The target was a hemerythrin-like domain-containing protein from Desulfobulbaceae.

Target sequence: MKWNKKYALGIAAIDAQHRQLFRLSDDLDAALQNGIRAEDLDALLLRLKQYATRHFTLEERKMADLNYAGLVEQQKTHEEFVHRFGELHQQLATDGLSEELANLLQLELSGWIRNHVTGMDQQFASFYKSRG

Starting nanobody, numbered sequentially along its chain: QVQLVESGGGLVQAGGSLRLSCGASGTDIRLYLMGWYRQASGKQRELVASILRKGTTFYADSVKGRFTISRDNAKNTVYLQMNSLKPEDTAVYYCKALSLTKRSSRAYWGQGTQVTVSS

Predicted structure:
């Protein structure tokens, strides 16, 4: 799923971060689809984790400032993702590349980011716009 | 040289079934993680299903329960059985062979076969 301006929330800083998350997800997909060295995958995963964590922090702060009722569910979802990401990243560090890890990274990490932006974050965007 | 050729695509009504085949030449599919990917118009290519060398399978959530990946080592062929097809399954479907070590990976791709699901 490519970035599309229809996914824009209308919150400039968040929209910029969503575009960057899509770019990093594209890089991860390309690496796993076309082949990659374990060292380069590790660096990519680190960049993605750091950027996603920054993004979640901004999102949650904005939701809290606006008393968004979905904040607790969003926080739970973000925490689960960061935890699962950490498990998969540690698996790479411990065991290197494997067939299981390649599948899990594509299915769980890249898929989650795209679905998050097009799903739960759009729910927040609707709330934001309805406040008038 | 490794070559993968997909076949079995076509037009089918929603709710119908298709079986895709990926024939390999120049190699033995037992040496690879084999997978099916799809790319809808204007979208990223996405993993649909994969089968590990030891036979373990993985599926995208969107196809679990409807699609089954399998392989026939004697025919050097990988299959994707697609049941309960939906219009959103419309895409070009690609076969991939992935060889990997703990330190790196290399992918080989087929040319793709079109699947179109009409309502």
């Amino acid at each position: 799923m490519k970035w599309n301006k229809k996914y824009a929330l209308g919150i400039a800083a968040i929209d910029a971060q969503h575009r960057q998350l899509f770019r990093l997800s594209d890089d991860l997909d390309a690496a796993l689809q076309n082949g990659i060295r374990a060292e380069d995958l590790d660096a990519l995963l680190l960049r993605l984790k750091q950027y996603a964590t920054r993004h979640f922090t901004l999102e949650e702060r904005k939701m809290a400032d606006l008393n968004y009722a979905g904040l607790v569910e969003q926080q739970k979802t973000h925490e689960e993702f960061v935890h699962r990401f950490g498990e998969l990243h540690q698996q790479l560090a411990t065991d290197g590349l494997s067939e299981e890890l390649a599948n899990l990274l594509q299915l769980e990490l890249s898929g989650w980011i795209r679905n998050h932006v097009t799903g739960m974050d759009q729910q927040f965007a609707s709330f934001y716009k309805s406040r008038g | 040289q490794v070559q993968l050729v997909e076949s079995g695509g076509g037009l089918v009504q929603a709710g119908g079934s298709l079986r895709l085949s990926c024939g390999a030449s120049g190699t033995d599919i037992r040496l690879y993680l084999m997978g099916w990917y799809r790319q809808a118009s204007g979208k990223q290519r996405e993993l649909v299903a994969s089968i590990l060398r030891k036979g373990t399978t993985f599926y995208a959530d969107s196809v679990k329960g409807r699609f089954t990946i399998s392989r026939d080592n004697a025919k050097n062929t990988v299959y994707l059985q697609m049941n309960s097809l939906k219009p959103e399954d419309t895409a070009v479907y690609y076969c991939k062979a992935l060889s990997l070590t703990k330190r790196s990976s290399r992918a080989y791709w087929g040319q793709g076969t079109q699947v179109t699901v009409s309502s």

All structures and binding effects described here were computed rather than measured.

## Variant 1: S50A, Y59D and L100F

In the binder, Ser50 of CDR2 hydrogen-bonded to target Asn103, Tyr59 grazed target Leu107, and Leu100 of CDR3 packed against target Leu97, Ser98 and Glu99. The predicted outcome of replacing all three, relative to the parent sequence, was a large loss. No reliable binding arrangement emerged. The missing serine hydroxyl, the added charge or the bulkier ring could each have contributed, and the parent was retained.

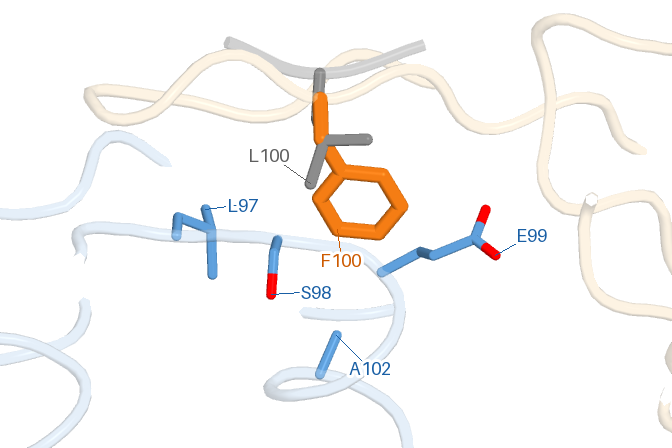
L100F beside target Leu97, Ser98, Glu99 and Ala102, with the old side chain in gray, the new one in orange and target residues in blue. These views use one predicted model apiece and draw its polar contacts as dashes; a bond that most other predictions lack is treated as absent in the text.

## Variant 2: L33F

Binder Leu33, in CDR1, rested against target Glu99. Under L33F, predicted affinity fell sharply, and the edit was discarded. The nanobody could not be placed with confidence, perhaps because a rigid aromatic ring fitted poorly where the smaller leucine had met the target helix.

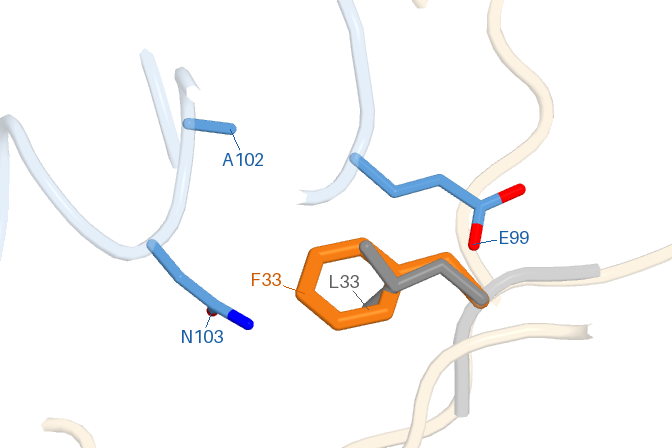
L33F with target Glu99, Ala102 and Asn103.

## Variant 3: L98I, T101A and R103V

Within CDR3, Leu98 and Thr101 made only glancing contact with target Leu32 and Leu97, respectively, while Arg103 shared a backbone hydrogen bond with target Ala38. With these edits, the binder was expected to bind far less tightly, so the parent stood. There was no dependable complex to inspect. Isoleucine and valine branch close to the backbone and may have altered the loop's shape, although no edit was isolated.

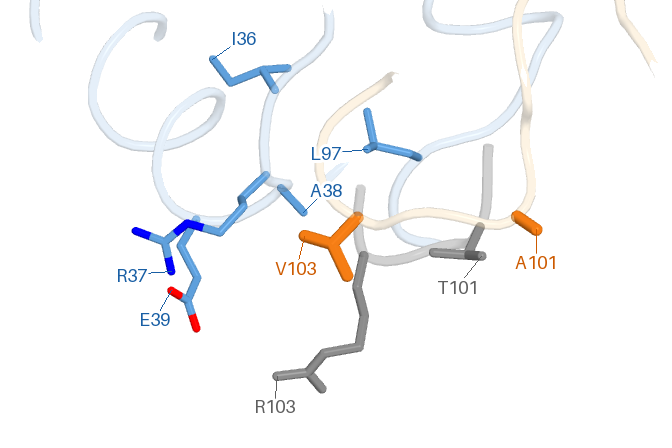
R103V and T101A, laid onto the parent's pose, near target Ile36, Arg37, Ala38 and Leu97.

## Variant 4: R53I, L98Y and S104D

Binder Arg53, in CDR2, engaged target Glu99 through packing, a salt bridge and a backbone hydrogen bond. In CDR3, Leu98 brushed target Leu32 and Ser104 lay against target Arg37. In our computational screen, these edits were predicted to weaken binding greatly and were dropped. The binding mode became uncertain. Isoleucine cannot form a salt bridge, which offered one explanation, and placing aspartate near the target arginine did not rescue the combination.

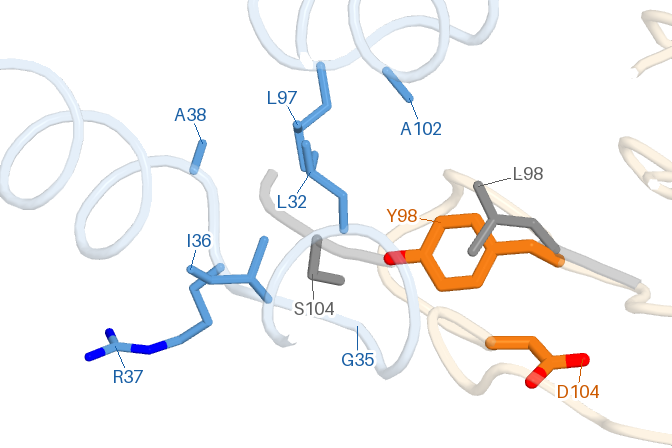
S104D and L98Y, laid onto the parent's pose, with target Leu32, Arg37 and neighboring residues.

## Variant 5: F58H

Binder Phe58, in CDR2, spread across target Glu100, Asn103, Leu104 and Leu107. The F58H variant's modelled binding underperformed that of the parent sequence, which was kept. Histidine hydrogen-bonded to target Glu100 and still packed on Asn103, but lost both leucines. The new polar bond apparently failed to compensate for the hydrophobic contact.

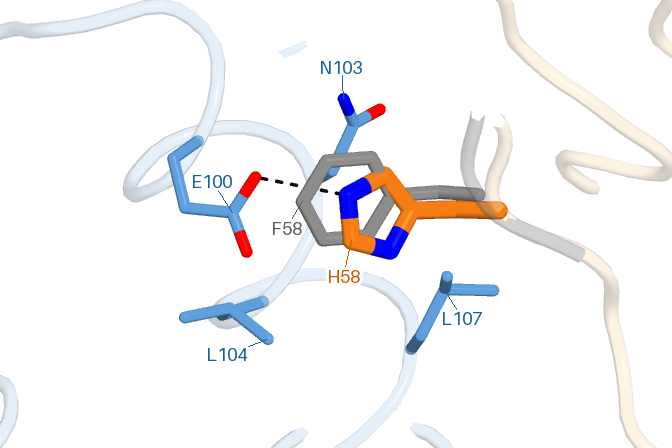
F58H with target Glu100, Asn103, Leu104 and Leu107.

## Variant 6: L98F

Binder Leu98 lay at the margin of contact with target Leu32. L98F rendered the binder much less sticky toward the target in the prediction and was not adopted. No convincing complex formed. So light an original contact did not explain this sensitivity, though the leucine may have helped to shape CDR3.

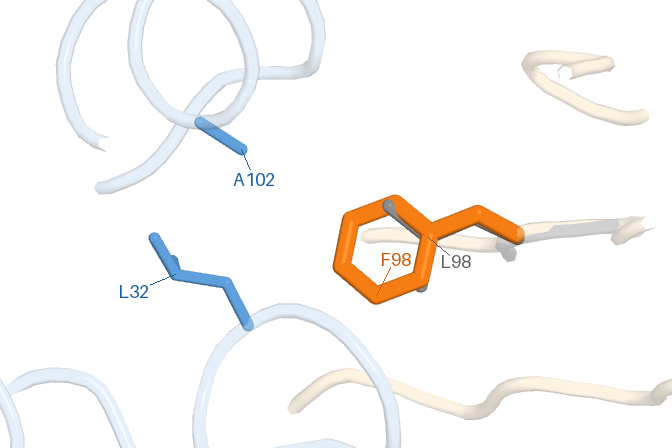
L98F with target Leu32 and Ala102.

## Variant 7: A107T

Binder Ala107, late in CDR3, packed against target Asn34. The computed outcome for A107T, compared with the parent sequence, was a large loss, and alanine was retained. The binder's position was left unresolved. Threonine's branching next to the backbone may have been awkward here, but there were no reliable contacts to confirm this.

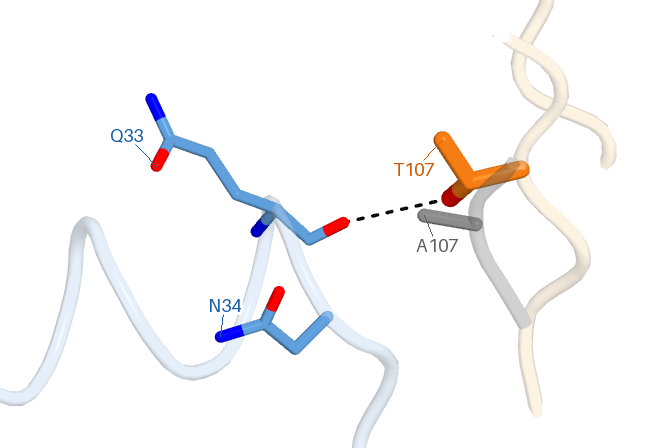
A107T with target Gln33 and Asn34.

## Variant 8: L52F, L98F and K102R

Binder Leu52, in CDR2, packed on target Glu99 and Glu100. In CDR3, Leu98 skimmed target Leu32, and Lys102 formed a main-chain hydrogen bond with that of target Leu97. Under these edits, predicted affinity dropped steeply, leaving the parent in place. No credible arrangement was found. Because L98F alone had done the same, little could be inferred about its companions.

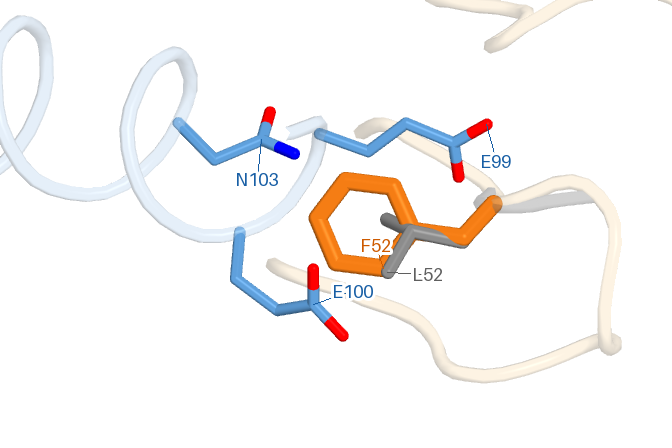
L52F, laid onto the parent's pose, with target Glu99, Glu100 and Asn103.

## Variant 9: K96R, L98I and T101I

At the base of CDR3, Lys96 hydrogen-bonded to the backbone of target Leu32. Binder Leu98 and Thr101 only grazed target Leu32 and Leu97, respectively. With the three edits, the binder was expected to bind much less tightly, and the set was rejected. The complex was again poorly defined. Both this variant and variant 3 carried L98I and replaced Thr101, casting suspicion on those changes without separating them.

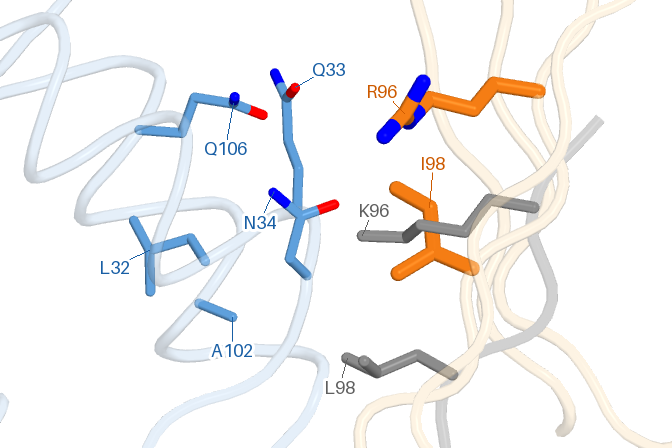
K96R and L98I with target Leu32, Gln33, Asn34, Ala102 and Gln106.

## Variant 10: S104V

Binder Ser104 lay against Arg37 in a target loop. S104V was predicted to leave binding essentially unchanged, so serine stayed. Valine packed against the same arginine, suggesting that this contact neither required a hydroxyl nor profited from a little more hydrophobic surface.

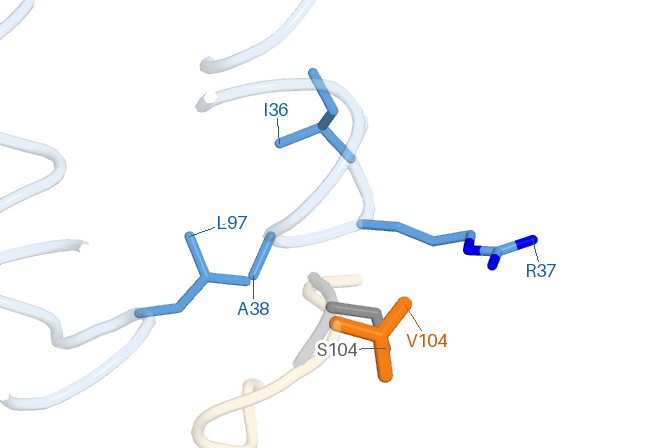
S104V with target Ile36, Arg37, Ala38 and Leu97.

## Variant 11: L100V

Binder Leu100 covered target Leu97, Ser98 and Glu99, where a loop entered a helix. The L100V variant outperformed the parent sequence in predicted binding and became the new parent. Valine touched the same three residues, so the contacts did not account for the gain. A shorter, less flexible side chain may have settled against this surface more easily.

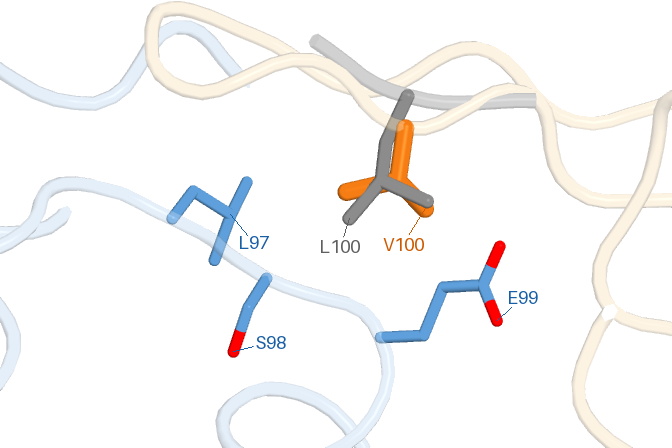
L100V with target Leu97, Ser98 and Glu99.

## Variant 12: R103I

Binder Arg103 met target Ala38 through a hydrogen bond between their backbones. In the model, R103I made the binder less sticky than the Val100 parent, and it was set aside. The backbone bond survived, and binder Gln44 even gained a hydrogen bond to the backbone of target Met1. The contacts thus left the decline unexplained, although arginine's charge or unbranched stem may have suited the loop better.

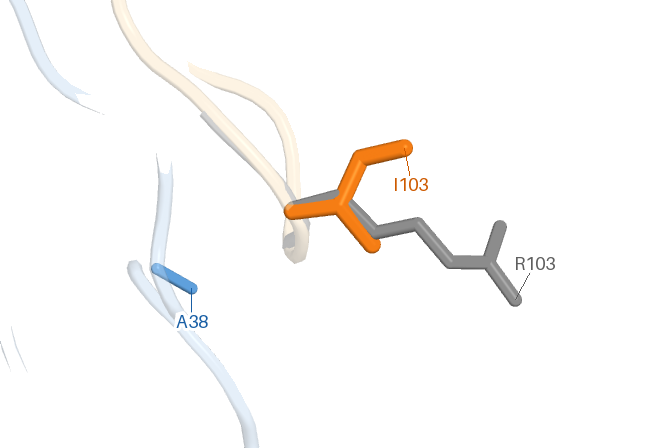
R103I with target Ala38.

## Variant 13: L33M, F58N and S105Y

Binder Leu33 touched target Glu99, and Phe58 covered the patch extending from target Glu100 to Leu107. In CDR3, Ser105 hydrogen-bonded to the backbone of target Ile36 through both its main chain and its side chain. The predicted outcome against the parent sequence was a heavy loss, and none of the edits was kept. No trustworthy complex was obtained. Removing the phenylalanine's hydrophobic face and displacing the serine's closely held hydroxyl were both plausible causes.

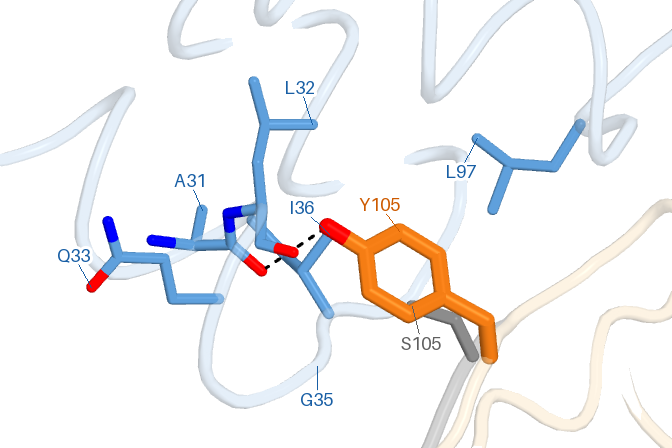
S105Y with target Leu32, Gly35, Ile36 and nearby residues.

## Variant 14: K96T, L98W and A107Y

In the current parent, binder Lys96 only brushed target Leu32 and Gln33, Leu98 grazed target Leu32, and Ala107 packed on target Asn34. Under these edits, modelled affinity moved downward, and the parent was retained.

Binder Thr96 made no lasting contact, but Trp98 packed on target Ala102 and Asn103, while Tyr107 packed on target Leu32 and Gln33 and hydrogen-bonded to Gln106. Binder Ser105 exchanged both bonds to target Ile36 for one to the Leu32 backbone, and binder Arg45 lost its backbone bond to target Gln33. Large rings could therefore be accommodated at positions 98 and 107, but the combination apparently disturbed more valuable hydrogen bonds.

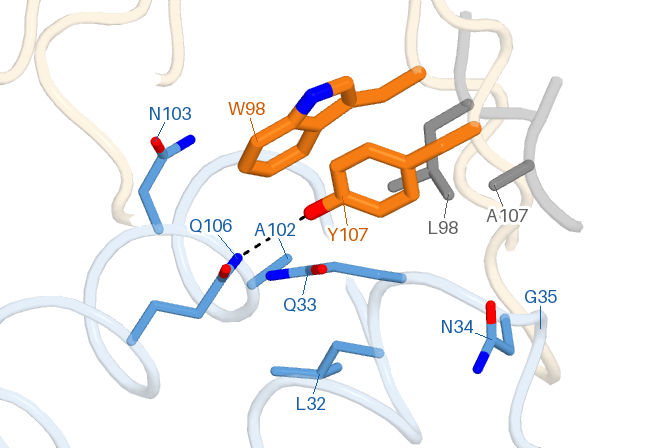
A107Y and L98W with target Leu32, Gln33, Ala102, Asn103 and Gln106 among the residues drawn.

## Variant 15: L52W, Y59H and S105Y

Binder Leu52 lay on target Glu99 and Glu100, Tyr59 skimmed target Leu107, and Ser105 held the backbone of target Ile36. With these edits, the binder was expected to bind far less tightly, so the parent was unchanged. Its placement on the target was uncertain. S105Y and an aromatic residue at position 52 had each appeared in an earlier large loss, making crowding a possible cause, though neither was tested alone.

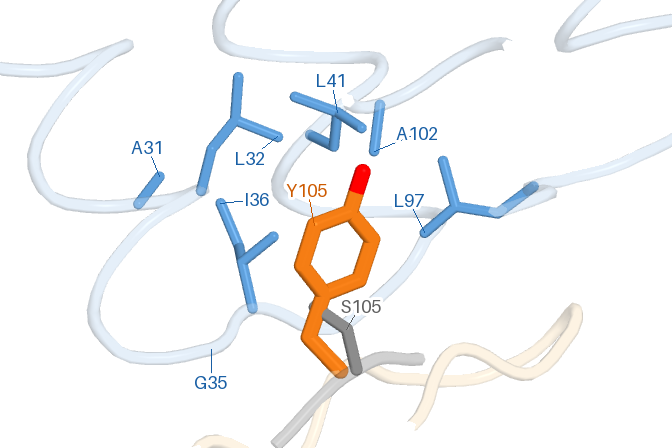
S105Y with target Leu32, Ile36, Leu41, Leu97 and their neighbors.

## Variant 16: L52I, R53K and K96R

Binder Leu52 packed on target Glu99 and Glu100, Arg53 formed a salt bridge and a backbone hydrogen bond with target Glu99, and Lys96 lightly touched target Leu32 and Gln33. In our screen, the three edits were predicted to strengthen binding, and all were carried forward.

Binder Ile52 and Lys53 preserved their predecessors' contacts, while Arg96 hydrogen-bonded to the backbone of target Leu32, as lysine had in the starting design. Arginine's longer reach may have helped, but the gain belonged to the set. The result also suggested that K96R had not been the main liability in variant 9.

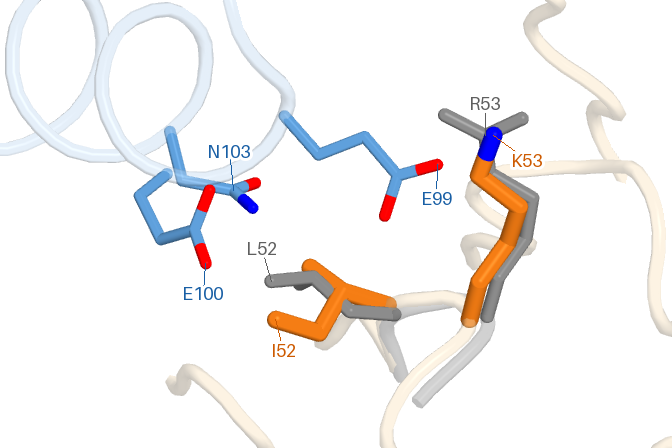
L52I and R53K with target Glu99, Glu100 and Asn103.

## Variant 17: K53R

Binder Lys53 packed on target Glu99 and held it by a salt bridge and a backbone hydrogen bond. The K53R variant's predicted binding paralleled that of the parent sequence, so lysine remained. Arginine reproduced all three interactions. Either positive side chain appeared adequate, implying that the preceding gain came from L52I, K96R or both.

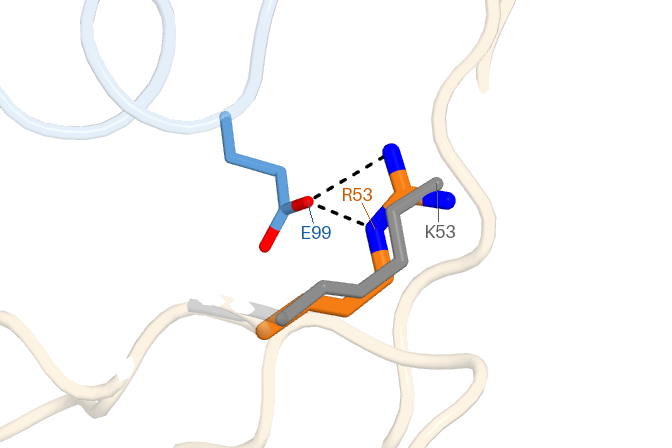
K53R with target Glu99.

## The final design

The best design was variant 16, which differed from the start by L52I, R53K, K96R and L100V. Its predicted binding was far better than that of the starting nanobody, and its modelled interface was moderately confident.

Final sequence: QVQLVESGGGLVQAGGSLRLSCGASGTDIRLYLMGWYRQASGKQRELVASIIKKGTTFYADSVKGRFTISRDNAKNTVYLQMNSLKPEDTAVYYCRALSVTKRSSRAYWGQGTQVTVSS

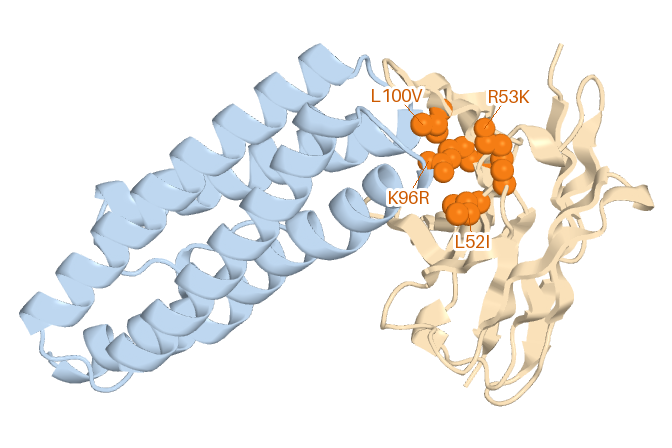
The final complex, with the target in pale blue, the binder in pale orange and side chains differing from the start as orange spheres.

## What the target wanted from a binder

Along the target helix from Glu99 to Leu107, the predictions favored aliphatic residues at binder positions 33 and 52, a lysine or arginine at 53 to pair with target Glu99, and a hydrophobic phenylalanine at 58. Binder Ser50 supplied a hydrogen bond to target Asn103, and the compact Val100 suited the entrance to the helix. Framework residues Tyr37, Gln44, Arg45, Leu47 and Trp109 completed the interface but were never edited.

Along target Leu32 to Ala38, and at Leu97, the favored designs relied on hydrogen bonds to the target backbone, made by binder Arg96, Lys102, Arg103 and Ser105. Binder position 104 accepted serine or valine, whereas Leu98 and Ala107 were best left alone despite their modest contacts.

The predictions disfavored phenylalanine at binder positions 33 and 98, histidine at 58, isoleucine at 103 and threonine at 107. Aromatic residues at 52, 100 and 105 were also suspect, though seen only in combinations. Overall, the predictions favored conservative edits that preserved the hydrophobic packing, the salt bridge and the backbone hydrogen bonds.